The target is a protein containing an RNA polymerase sigma factor 70 region 4 type 2 domain, and the sequence used may be only part of it. Its binding site is largely helical, with nonpolar side chains bordered by charged and polar ones.

Target sequence: MSTSFTTPNGFSRKTGPSTTSGKNVAWYLLFLEHLDEFATLAWYLVADHRLVEEAIQRTMVQLDAIPFDVSMPLLAYNQARETLITQAIAGLGLGCKGSEAGAVYLPSTLGELPDLPRLAFMLKLVLRSSEIEVAKFLDVTPSKVRELVQAAIDRLSLRVPFSVLNGCYDA

Starting binder, a 68-residue minibinder: PSEYVIIRFLEMVINLYKERLEEGEEEEDDEEEEAMRTLMRAVLPILEQLAETNPEARELYEELARLL

Folding the sequences together gives this model.
Amino acid sequence: MSTSFTTPNGFSRKTGPSTTSGKNVAWYLLFLEHLDEFATLAWYLVADHRLVEEAIQRTMVQLDAIPFDVSMPLLAYNQARETLITQAIAGLGLGCKGSEAGAVYLPSTLGELPDLPRLAFMLKLVLRSSEIEVAKFLDVTPSKVRELVQAAIDRLSLRVPFSVLNGCYDA
Amino acid sequence: PSEYVIIRFLEMVINLYKERLEEGEEEEDDEEEEAMRTLMRAVLPILEQLAETNPEARELYEELARLL
């Protein structure tokens, strides 16, 4: 059987340089390599192991439609990470009232924030996304992101005990 | 972070491999099959470690080991 290579002739980017192997497998290998990090990232957004599992499953489905460029592993990593963030946020059920109570397992100060300020805080300060990226994830303006983050900081600052502020944690 | 999420992902990957084995017999692609085996070889030691304390991981490990 002759090798039917379909190496890209115009860089259509639908499969990258690999034509016969790796486009689906490469995404799974990338996820496996970063699985603890990605699971933790999603958990910071949804605080529910089932929602994390569902976000990862949907992410793998979405990535299957995206060409994996083996020559640009940082691009692939960023695509996987951004897709996971998008799927985790979507899984919070922005159109479902019952999902508002989903932050029960977060630290109490974070769990008391409404979804948008909490998400903006987590994306910007914990996950270190840029203001523009956060605006895209949350479908708001960058100035709204600044407002949401400040609201979260203000609420968290009012609830931090003095012993925590001194750096002397009583865990 | 939890063992639950890790095991669910590994289960999904193994199921993908099983589906490919059942479908891909006629349309085998040596390069694609080798990439899938590389993925399974990366999964196997993770399952082996988890299998020490987790019955689901043990079942997945034994199943994968039989497939390879």
């Amino acid at each position: 059987m002759s090798t039917s290579f379909t190496t890209p002739n115009g860089f259509s980017r639908k499969t990258g340089p690999s034509t016969t192997s790796g486009k689906n497998v490469a995404w799974y290998l990338l996820f496996l390599e970063h699985l603890d990090e990605f699971a933790t990232l999603a958990w910071y957004l949804v605080a529910d192991h089932r929602l994390v599992e569902e976000a990862i499953q949907r992410t793998m489905v979405q990535l299957d439609a995206i060409p994996f460029d083996v020559s640009m592993p940082l691009l692939a990593y960023n695509q996987a990470r951004e897709t996971l963030i998008t799927q985790a946020i979507a899984g919070l059920g922005l159109g479902c009232k019952g999902s508002e109570a989903g932050a029960v397992y977060l630290p109490s100060t974070l769990g008391e924030l409404p979804d948008l300020p909490r998400l903006a805080f987590m994306l910007k300060l914990v996950l270190r996304s840029s203001e523009i990226e956060v605006a895209k994830f949350l479908d708001v303006t960058p100035s709204k992101v600044r407002e949401l983050v400040q609201a979260a900081i203000d609420r968290l600052s009012l609830r931090v005990p003095f012993s925590v502020l001194n750096g002397c944690y009583d865990a | 972070p939890s063992e639950y999420v890790i095991i669910r992902f590994l289960e999904m990957v193994i199921n993908l491999y099983k589906e490919r084995l059942e479908e891909g017999e006629e349309e085998e692609d040596d390069e694609e099959e080798e990439a899938m085996r590389t993925l399974m070889r990366a999964v196997l030691p993770i399952l082996e470690q988890l299998a020490e304390t987790n019955p689901e991981a043990r079942e997945l490990y034994e199943e994968l080991a039989r497939l390879l």

All structures here are computed, and every shift in binding is a prediction rather than a measurement. Each variant makes changes to the reference, the best binder so far, and is compared with it.

## Variant 1

Problem: Binder Y4, in helix 1, rests on target H49 and hydrogen-bonds to target E53. Binder V43, in helix 2, contacts target L32. Which binds more strongly, Y4->I + V43->L or the reference?

Solution: The reference, by a wide predicted margin. The variant has no reliable pose. Isoleucine cannot make the hydrogen bond and leucine may crowd the interface, but their effects cannot be separated here.

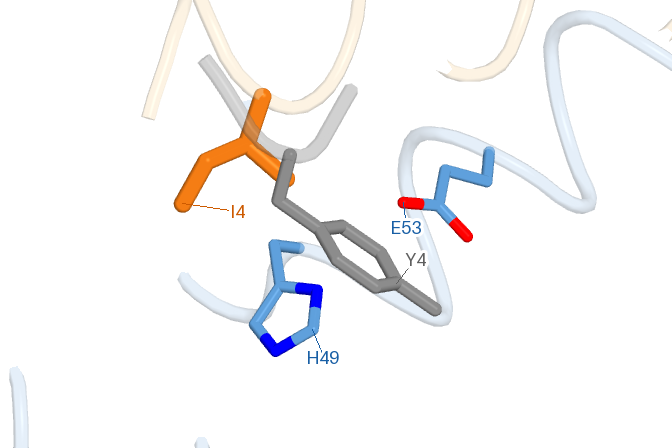
Y4->I beside target H49 and E53, with the old side chain gray, the new one orange and the target's residues blue. Each close-up shows one of several predicted models, with close polar atoms joined by dashes; the text goes by what most predictions agree on, which may be fewer bonds.

## Variant 2

Problem: Binder R8 (helix 1) lies against target E53, and binder E32 (helix 2) against target S21. Should R8->K + E32->D bind worse than the reference?

Solution: Yes, it is predicted to, and its placement is uncertain. Both changes preserve charge but shorten the side chain, so reach may matter.

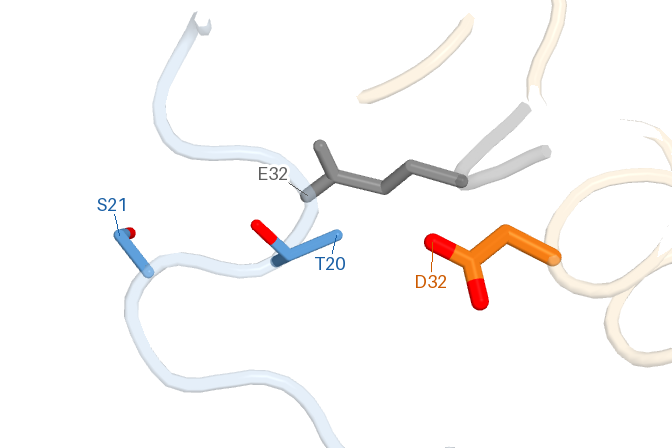
E32->D with target T20 and S21.

## Variant 3

Problem: The binder's first residue, P1, touches target A39 and W43, while its V5 (helix 1) meets target H49 and V52. What consequence does P1->S + V5->A have?

Solution: Predicted binding becomes weaker, with no dependable pose. Both replacements offer less nonpolar surface, which may loosen this end of the binder.

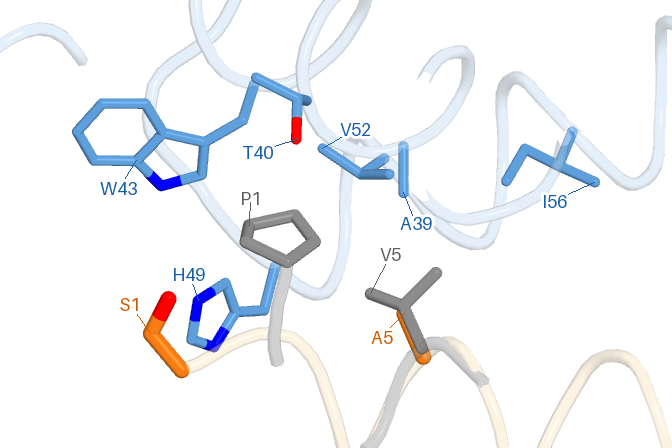
P1->S + V5->A, overlaid on the earlier pose, near target A39, W43, H49 and V52.

## Variant 4

Problem: Binder M12 (helix 1) contacts target Q57 and M60, and binder A35 (helix 2) contacts target V25. True or false: M12->Y + A35->V binds about as well as the reference?

Solution: False; it is expected to bind worse, and its position is unresolved. A rigid ring may fit less easily than flexible methionine, and valine's branching is less favorable in a helix than alanine.

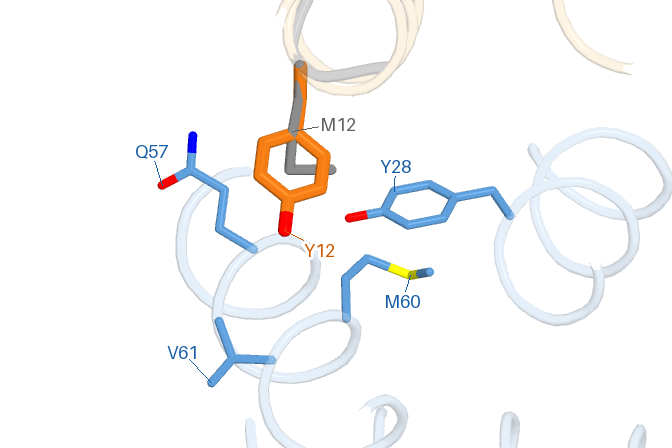
M12->Y, overlaid on the earlier pose, with target Y28, Q57, M60 and V61.

## Variant 5

Problem: Binder Y4 engages target H49 and E53, whereas binder R20 (helix 1) has no lasting target contact. What is the outcome of Y4->I + R20->S?

Solution: No meaningful shift is predicted, and the reference stays. Binder I4 keeps target H49 but loses E53, and S20 remains off the interface. The hydrogen bond thus seems dispensable here, pointing to V43->L, or its pairing with Y4->I, as the trouble in variant 1.

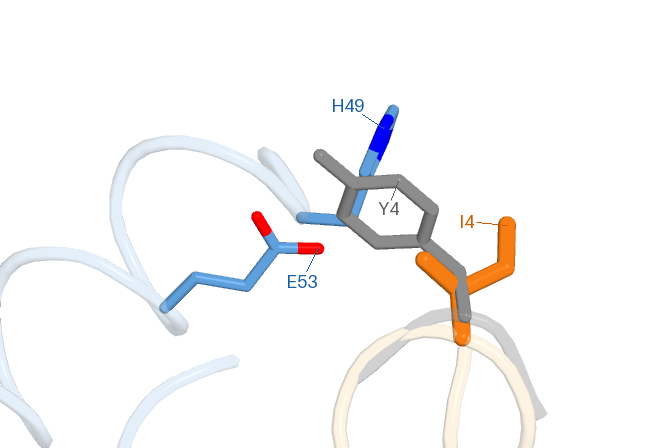
Y4->I next to target H49 and E53.

## Variant 6

Problem: In helix 2, binder E31 makes no regular target contact and binder A42 only grazes target L32. Is E31->L + A42->S a help, a hindrance or neither?

Solution: A predicted hindrance, with no trustworthy pose. Serine may suit the helix and the nearby leucine less well, but such sparse contacts explain little.

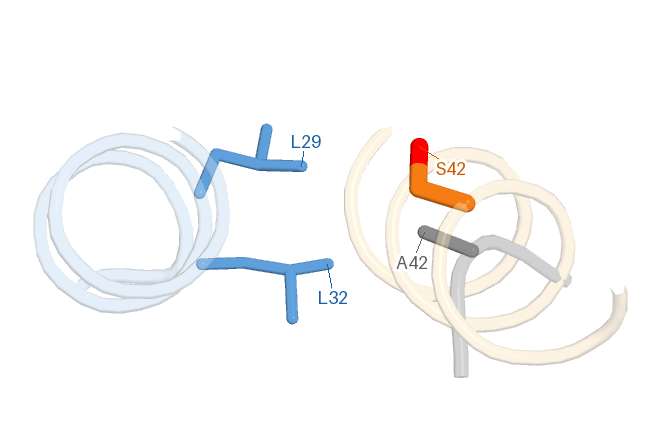
A42->S with target L29 and L32.

## Variant 7

Problem: Binder E32 touches target S21, and binder A35 touches target V25. Which binds more strongly, E32->F + A35->R or the reference?

Solution: The reference appears stronger in the prediction, and the variant cannot be placed reliably. Two bulky side chains on adjacent turns may be hard to accommodate, and the added positive charge could be unwelcome near target K23.

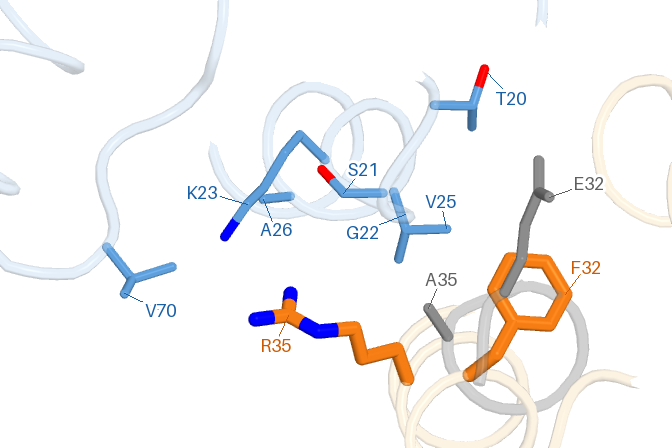
E32->F + A35->R near target S21, K23, V25 and A26.

## Variant 8

Problem: Binder A35 sits against target V25, and binder I46, further along helix 2, against target L32. Should A35->Q + I46->R bind worse than the reference?

Solution: No, it is predicted to bind better and becomes the reference. Binder Q35 still meets target V25, while R46 trades the leucine contact for a salt bridge with target D36. Binder F9 loses touch with target Y28. The new charge pair is a plausible source of the gain, though glutamine may contribute.

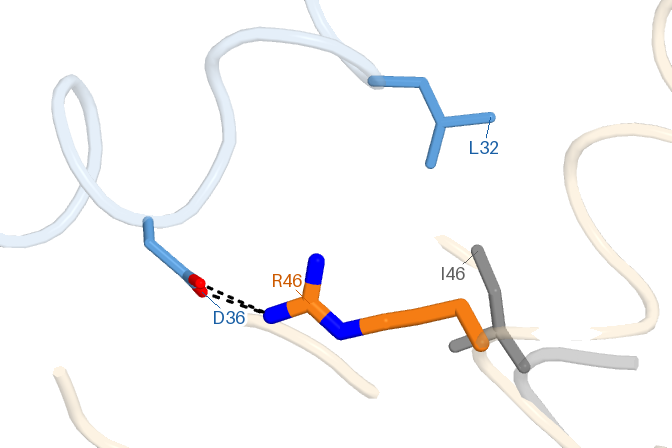
I46->R with target L32 and D36.

## Variant 9

Problem: Binder P1 now lies against target D36, and binder E62, in helix 3, has no steady partner on the target. What consequence does P1->M + E62->D have?

Solution: Computed binding becomes stronger, and both changes are carried forward. Binder M1 reaches target W43 and H49, D62 stays clear, and binder F9 regains target Y28. Methionine's flexible, nonpolar chain suits aromatic rings and is the likelier contributor, although it is not tested alone.

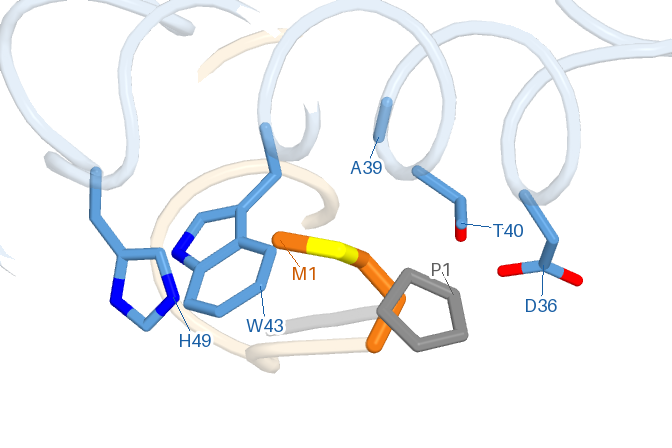
P1->M among target D36, A39, T40, W43 and H49.

## Variant 10

Problem: Binder R20 brushes target S21, and binder A42 brushes target L29 and L32. True or false: R20->V + A42->I binds about as well as the reference?

Solution: False; predicted binding is far worse, with no credible pose. Both newcomers branch close to the backbone, which may strain the helices or hinder their approach. Adding nonpolar bulk near leucines is no guarantee of fit.

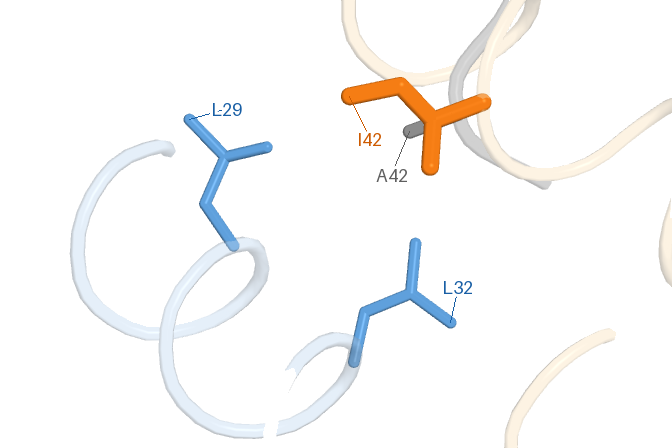
A42->I with target L29 and L32.

## Variant 11

Problem: Binder M1 contacts target W43 and H49, and binder R46 pairs with target D36. What is the outcome of M1->Q + R46->K?

Solution: A large predicted reduction, leaving the pose uncertain. Glutamine is more polar than methionine, and lysine lacks arginine's reach and its ability to grip both carboxylate oxygens. Either could be responsible.

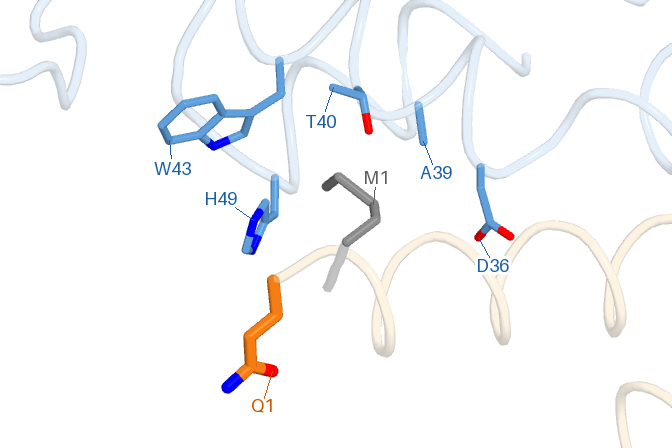
M1->Q, overlaid on the earlier pose, near target D36, W43 and H49.

## Variant 12

Problem: Binder V5 nestles against target H49 and V52, while binder E32 now only skims target S21. Is V5->A + E32->T a help, a hindrance or neither?

Solution: A major hindrance in the prediction, with no settled placement. Both variants containing V5->A lose ground, suggesting that valine fills useful space. Every replacement of binder E32 so far also accompanies a loss, so the blame stays open.

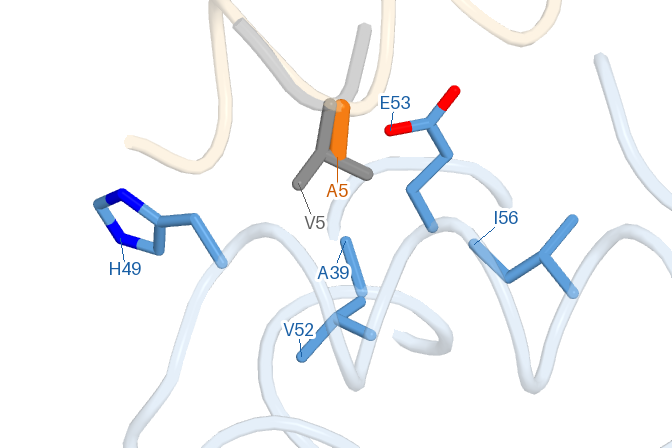
V5->A, overlaid on the earlier pose, with target H49, V52, E53 and I56.

## Variant 13

Problem: In helix 1, binder Y4 contacts target H49 and hydrogen-bonds to E53, and binder I6 rests on target L35. Which binds more strongly, Y4->K + I6->R or the reference?

Solution: The reference is predicted to. Binder K4 hardly reaches target H49 and E53. Binder R6 keeps target L35 and forms a salt bridge with D36, while binder R46 loses that bridge and turns to target L32. Binder M12 gains target M60. The arginines seem to compete for one acid, so the new bridge merely replaces the old.

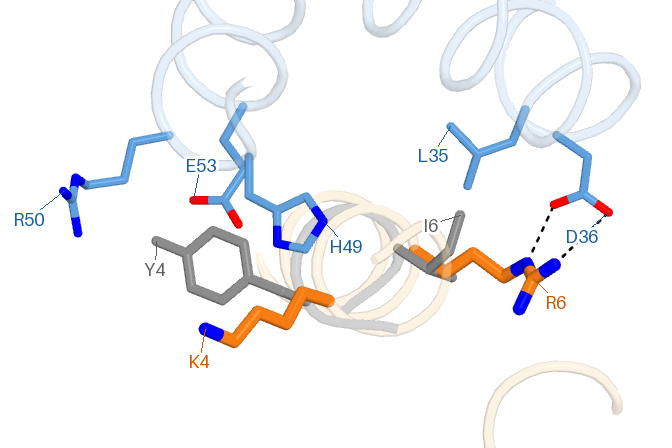
Y4->K + I6->R with target L35, D36, H49 and E53.

## Variant 14

Problem: Binder E27, in a loop, grazes target S18. Binder L39 (helix 2) lies across target V25, Y28 and L29. Should E27->D + L39->A bind worse than the reference?

Solution: No, predicted binding is about the same, and the reference is kept. Binder D27 has no lasting contact, and A39 only brushes target L29 and L32. The pose shifts, so that binder L16, R20 and E32 meet target V25 as Q35 leaves it. This repacking may offset the missing leucine.

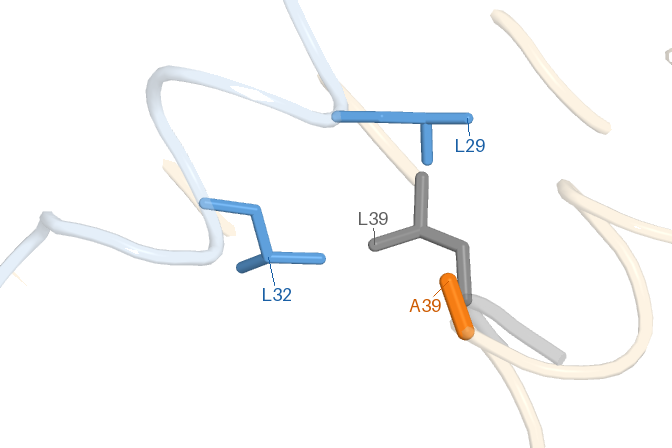
L39->A near target L29 and L32, with the old binder overlaid on the new pose.

## Variant 15

Problem: Binder F9 (helix 1) sits among target Y28, F31, L32, L35, I56 and M60, and binder E27 grazes target S18. What consequence does F9->G + E27->R have?

Solution: Modelled binding becomes much weaker, and no reliable pose emerges. Glycine would leave this nonpolar pocket empty and destabilize the helix, a likelier cause than the charge reversal in the loop.

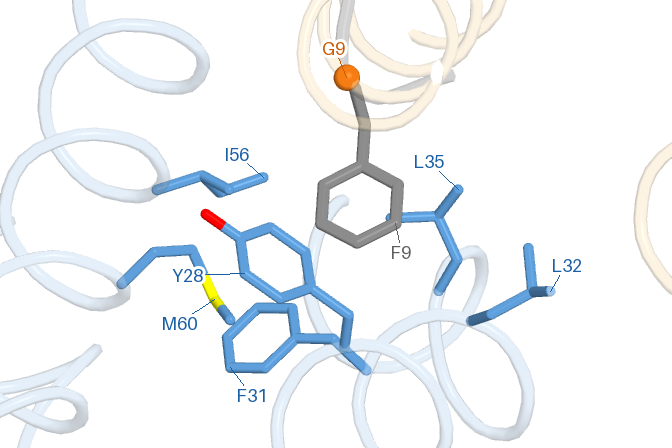
F9->G, overlaid on the earlier pose, amid target Y28, F31, L32, L35, I56 and M60.

## Variant 16

Problem: Binder E32 skims target S21, and binder R46 forms a salt bridge with target D36. True or false: E32->D + R46->M binds about as well as the reference?

Solution: False; it is expected to bind far worse, and its placement is doubtful. Methionine cannot form the salt bridge. However, E32->D also appears in the weaker variant 2 and may share the blame.

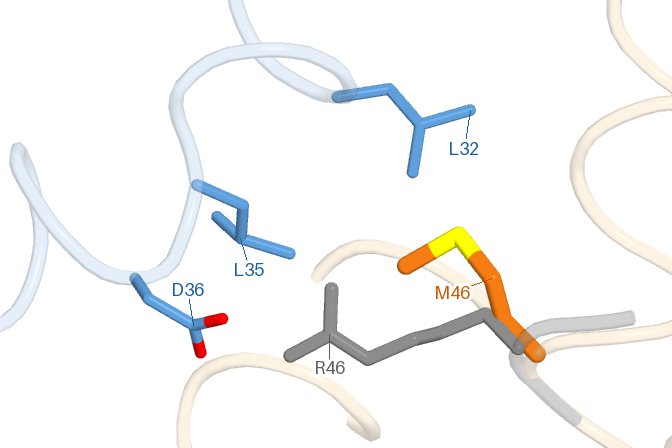
R46->M, overlaid on the earlier pose, with target L32, L35 and D36.

## Variant 17

Problem: Binder L10 (helix 1) just reaches target L32, and binder Q35 contacts target V25. What is the outcome of L10->F + Q35->I?

Solution: A large predicted reduction. Yet binder F10, L39 and V43 all settle against target L32, binder I35 keeps target V25, and binder E32 gains target G22. These contacts do not explain the loss, though isoleucine shares its branching with the valine tried at position 35 in variant 4.

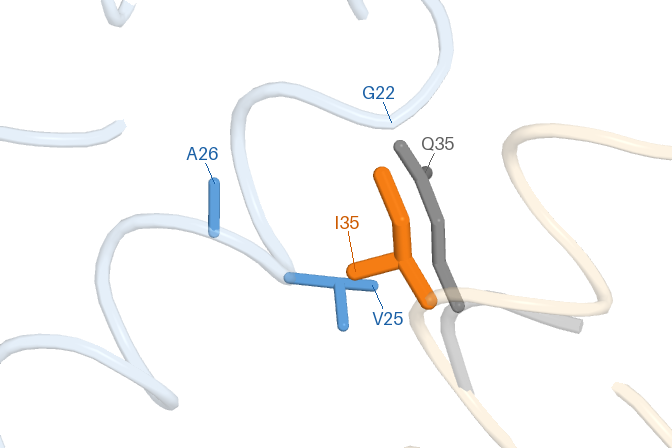
Q35->I near target G22, V25 and A26, with the old binder overlaid on the new pose.

## Variant 18

Problem: Binder R8 lies against target E53, and binder F9 fills the pocket of target Y28, F31, L32, L35, I56 and M60. Is R8->K + F9->I a help, a hindrance or neither?

Solution: A severe predicted hindrance. Binder K8 retains target E53, but binder Y4 loses it, hydrogen bond included. Binder I9 touches target L35, A39 and I56, giving up Y28, F31, L32 and M60. Binder M12 gains target I56, and binder L39 and V43 gain target L32, evidently without making up the difference. Isoleucine probably cannot span the pocket as a ring does, although R8->K also accompanies the loss in variant 2.

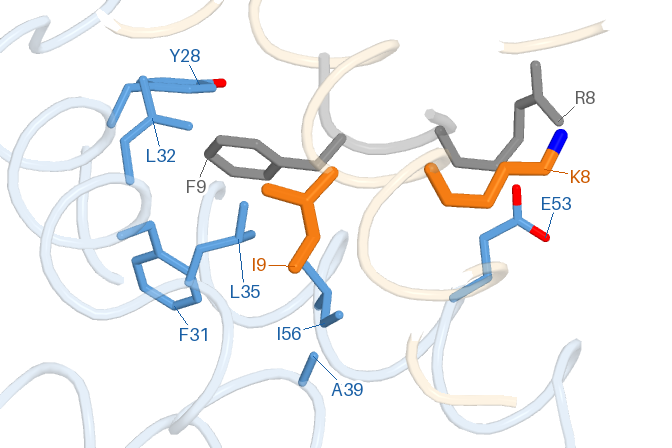
R8->K + F9->I with target Y28, F31, L32, L35, A39, E53 and I56.

## Variant 19

Problem: Binder E3 (helix 1) has no regular target contact, and binder A42 lightly touches target L29 and L32. Which binds more strongly, E3->D + A42->K or the reference?

Solution: The variant appears stronger in the prediction and becomes the reference. Binder K42 lies against target L29, D3 stays off the interface, and binder M12 gains target M60. Unlike serine or isoleucine, lysine has a long, unbranched stem that could cover the leucine while its charge stays in water. A contribution from E3->D remains possible.

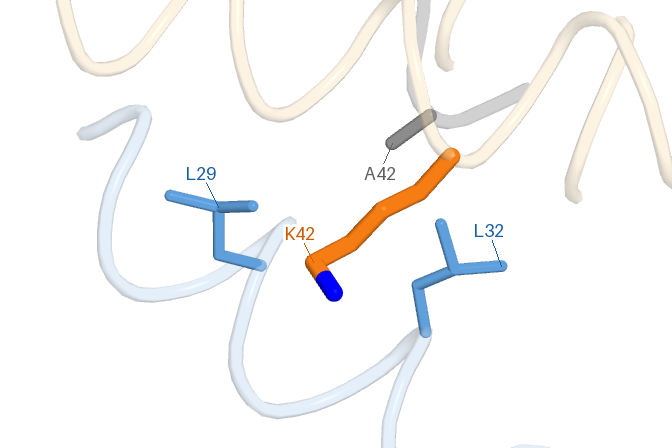
A42->K with target L29 and L32.

## What this target wants

The best design carries P1->M + E3->D + A35->Q + A42->K + I46->R + E62->D. It is predicted to bind far better than the starting binder, and its modelled interface is confident.

Final binder: MSDYVIIRFLEMVINLYKERLEEGEEEEDDEEEEQMRTLMRKVLPRLEQLAETNPEARELYDELARLL

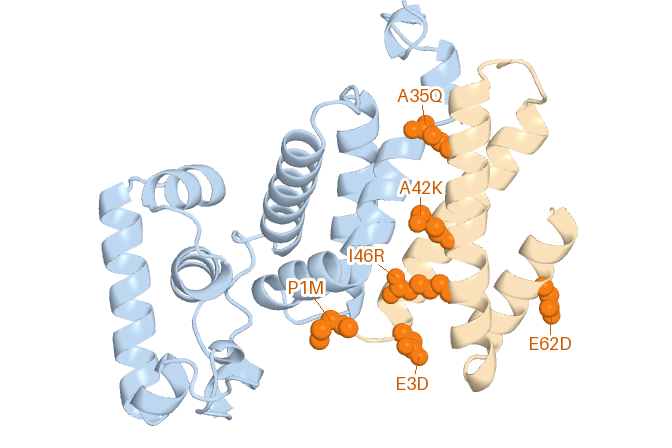
The final complex, with the target pale blue, the binder pale orange and side chains that differ from the start as orange spheres.

On helix 1, the predictions favor an aromatic ring at binder position 9, filling the pocket of target Y28, F31, L32, L35, I56 and M60. Nonpolar binder residues surround it: V5 on target H49 and V52, I6 on target L35, and M12, V13 and L16 on target Y28. Binder S2 and Y4 hydrogen-bond to target H49 and E53 respectively, and binder R8 also lies against E53. Methionine at binder position 1 accompanies a gain, though its contacts are not evident in the final model.

On helix 2, they favor long side chains with polar tips: binder Q35 over target V25, A26 and L29, binder K42 over target L29, and binder R46 paired with target D36. Binder L39 covers target V25, Y28 and L29, but alanine there is tolerated with a shifted pose.

The predictions argue against shrinking binder F9 or V5, shortening R8, replacing E32 or R46, adding a rival arginine at position 6, or placing valine or isoleucine at 35 or isoleucine at 42. Since every variant pairs two changes, each of these preferences remains an inference.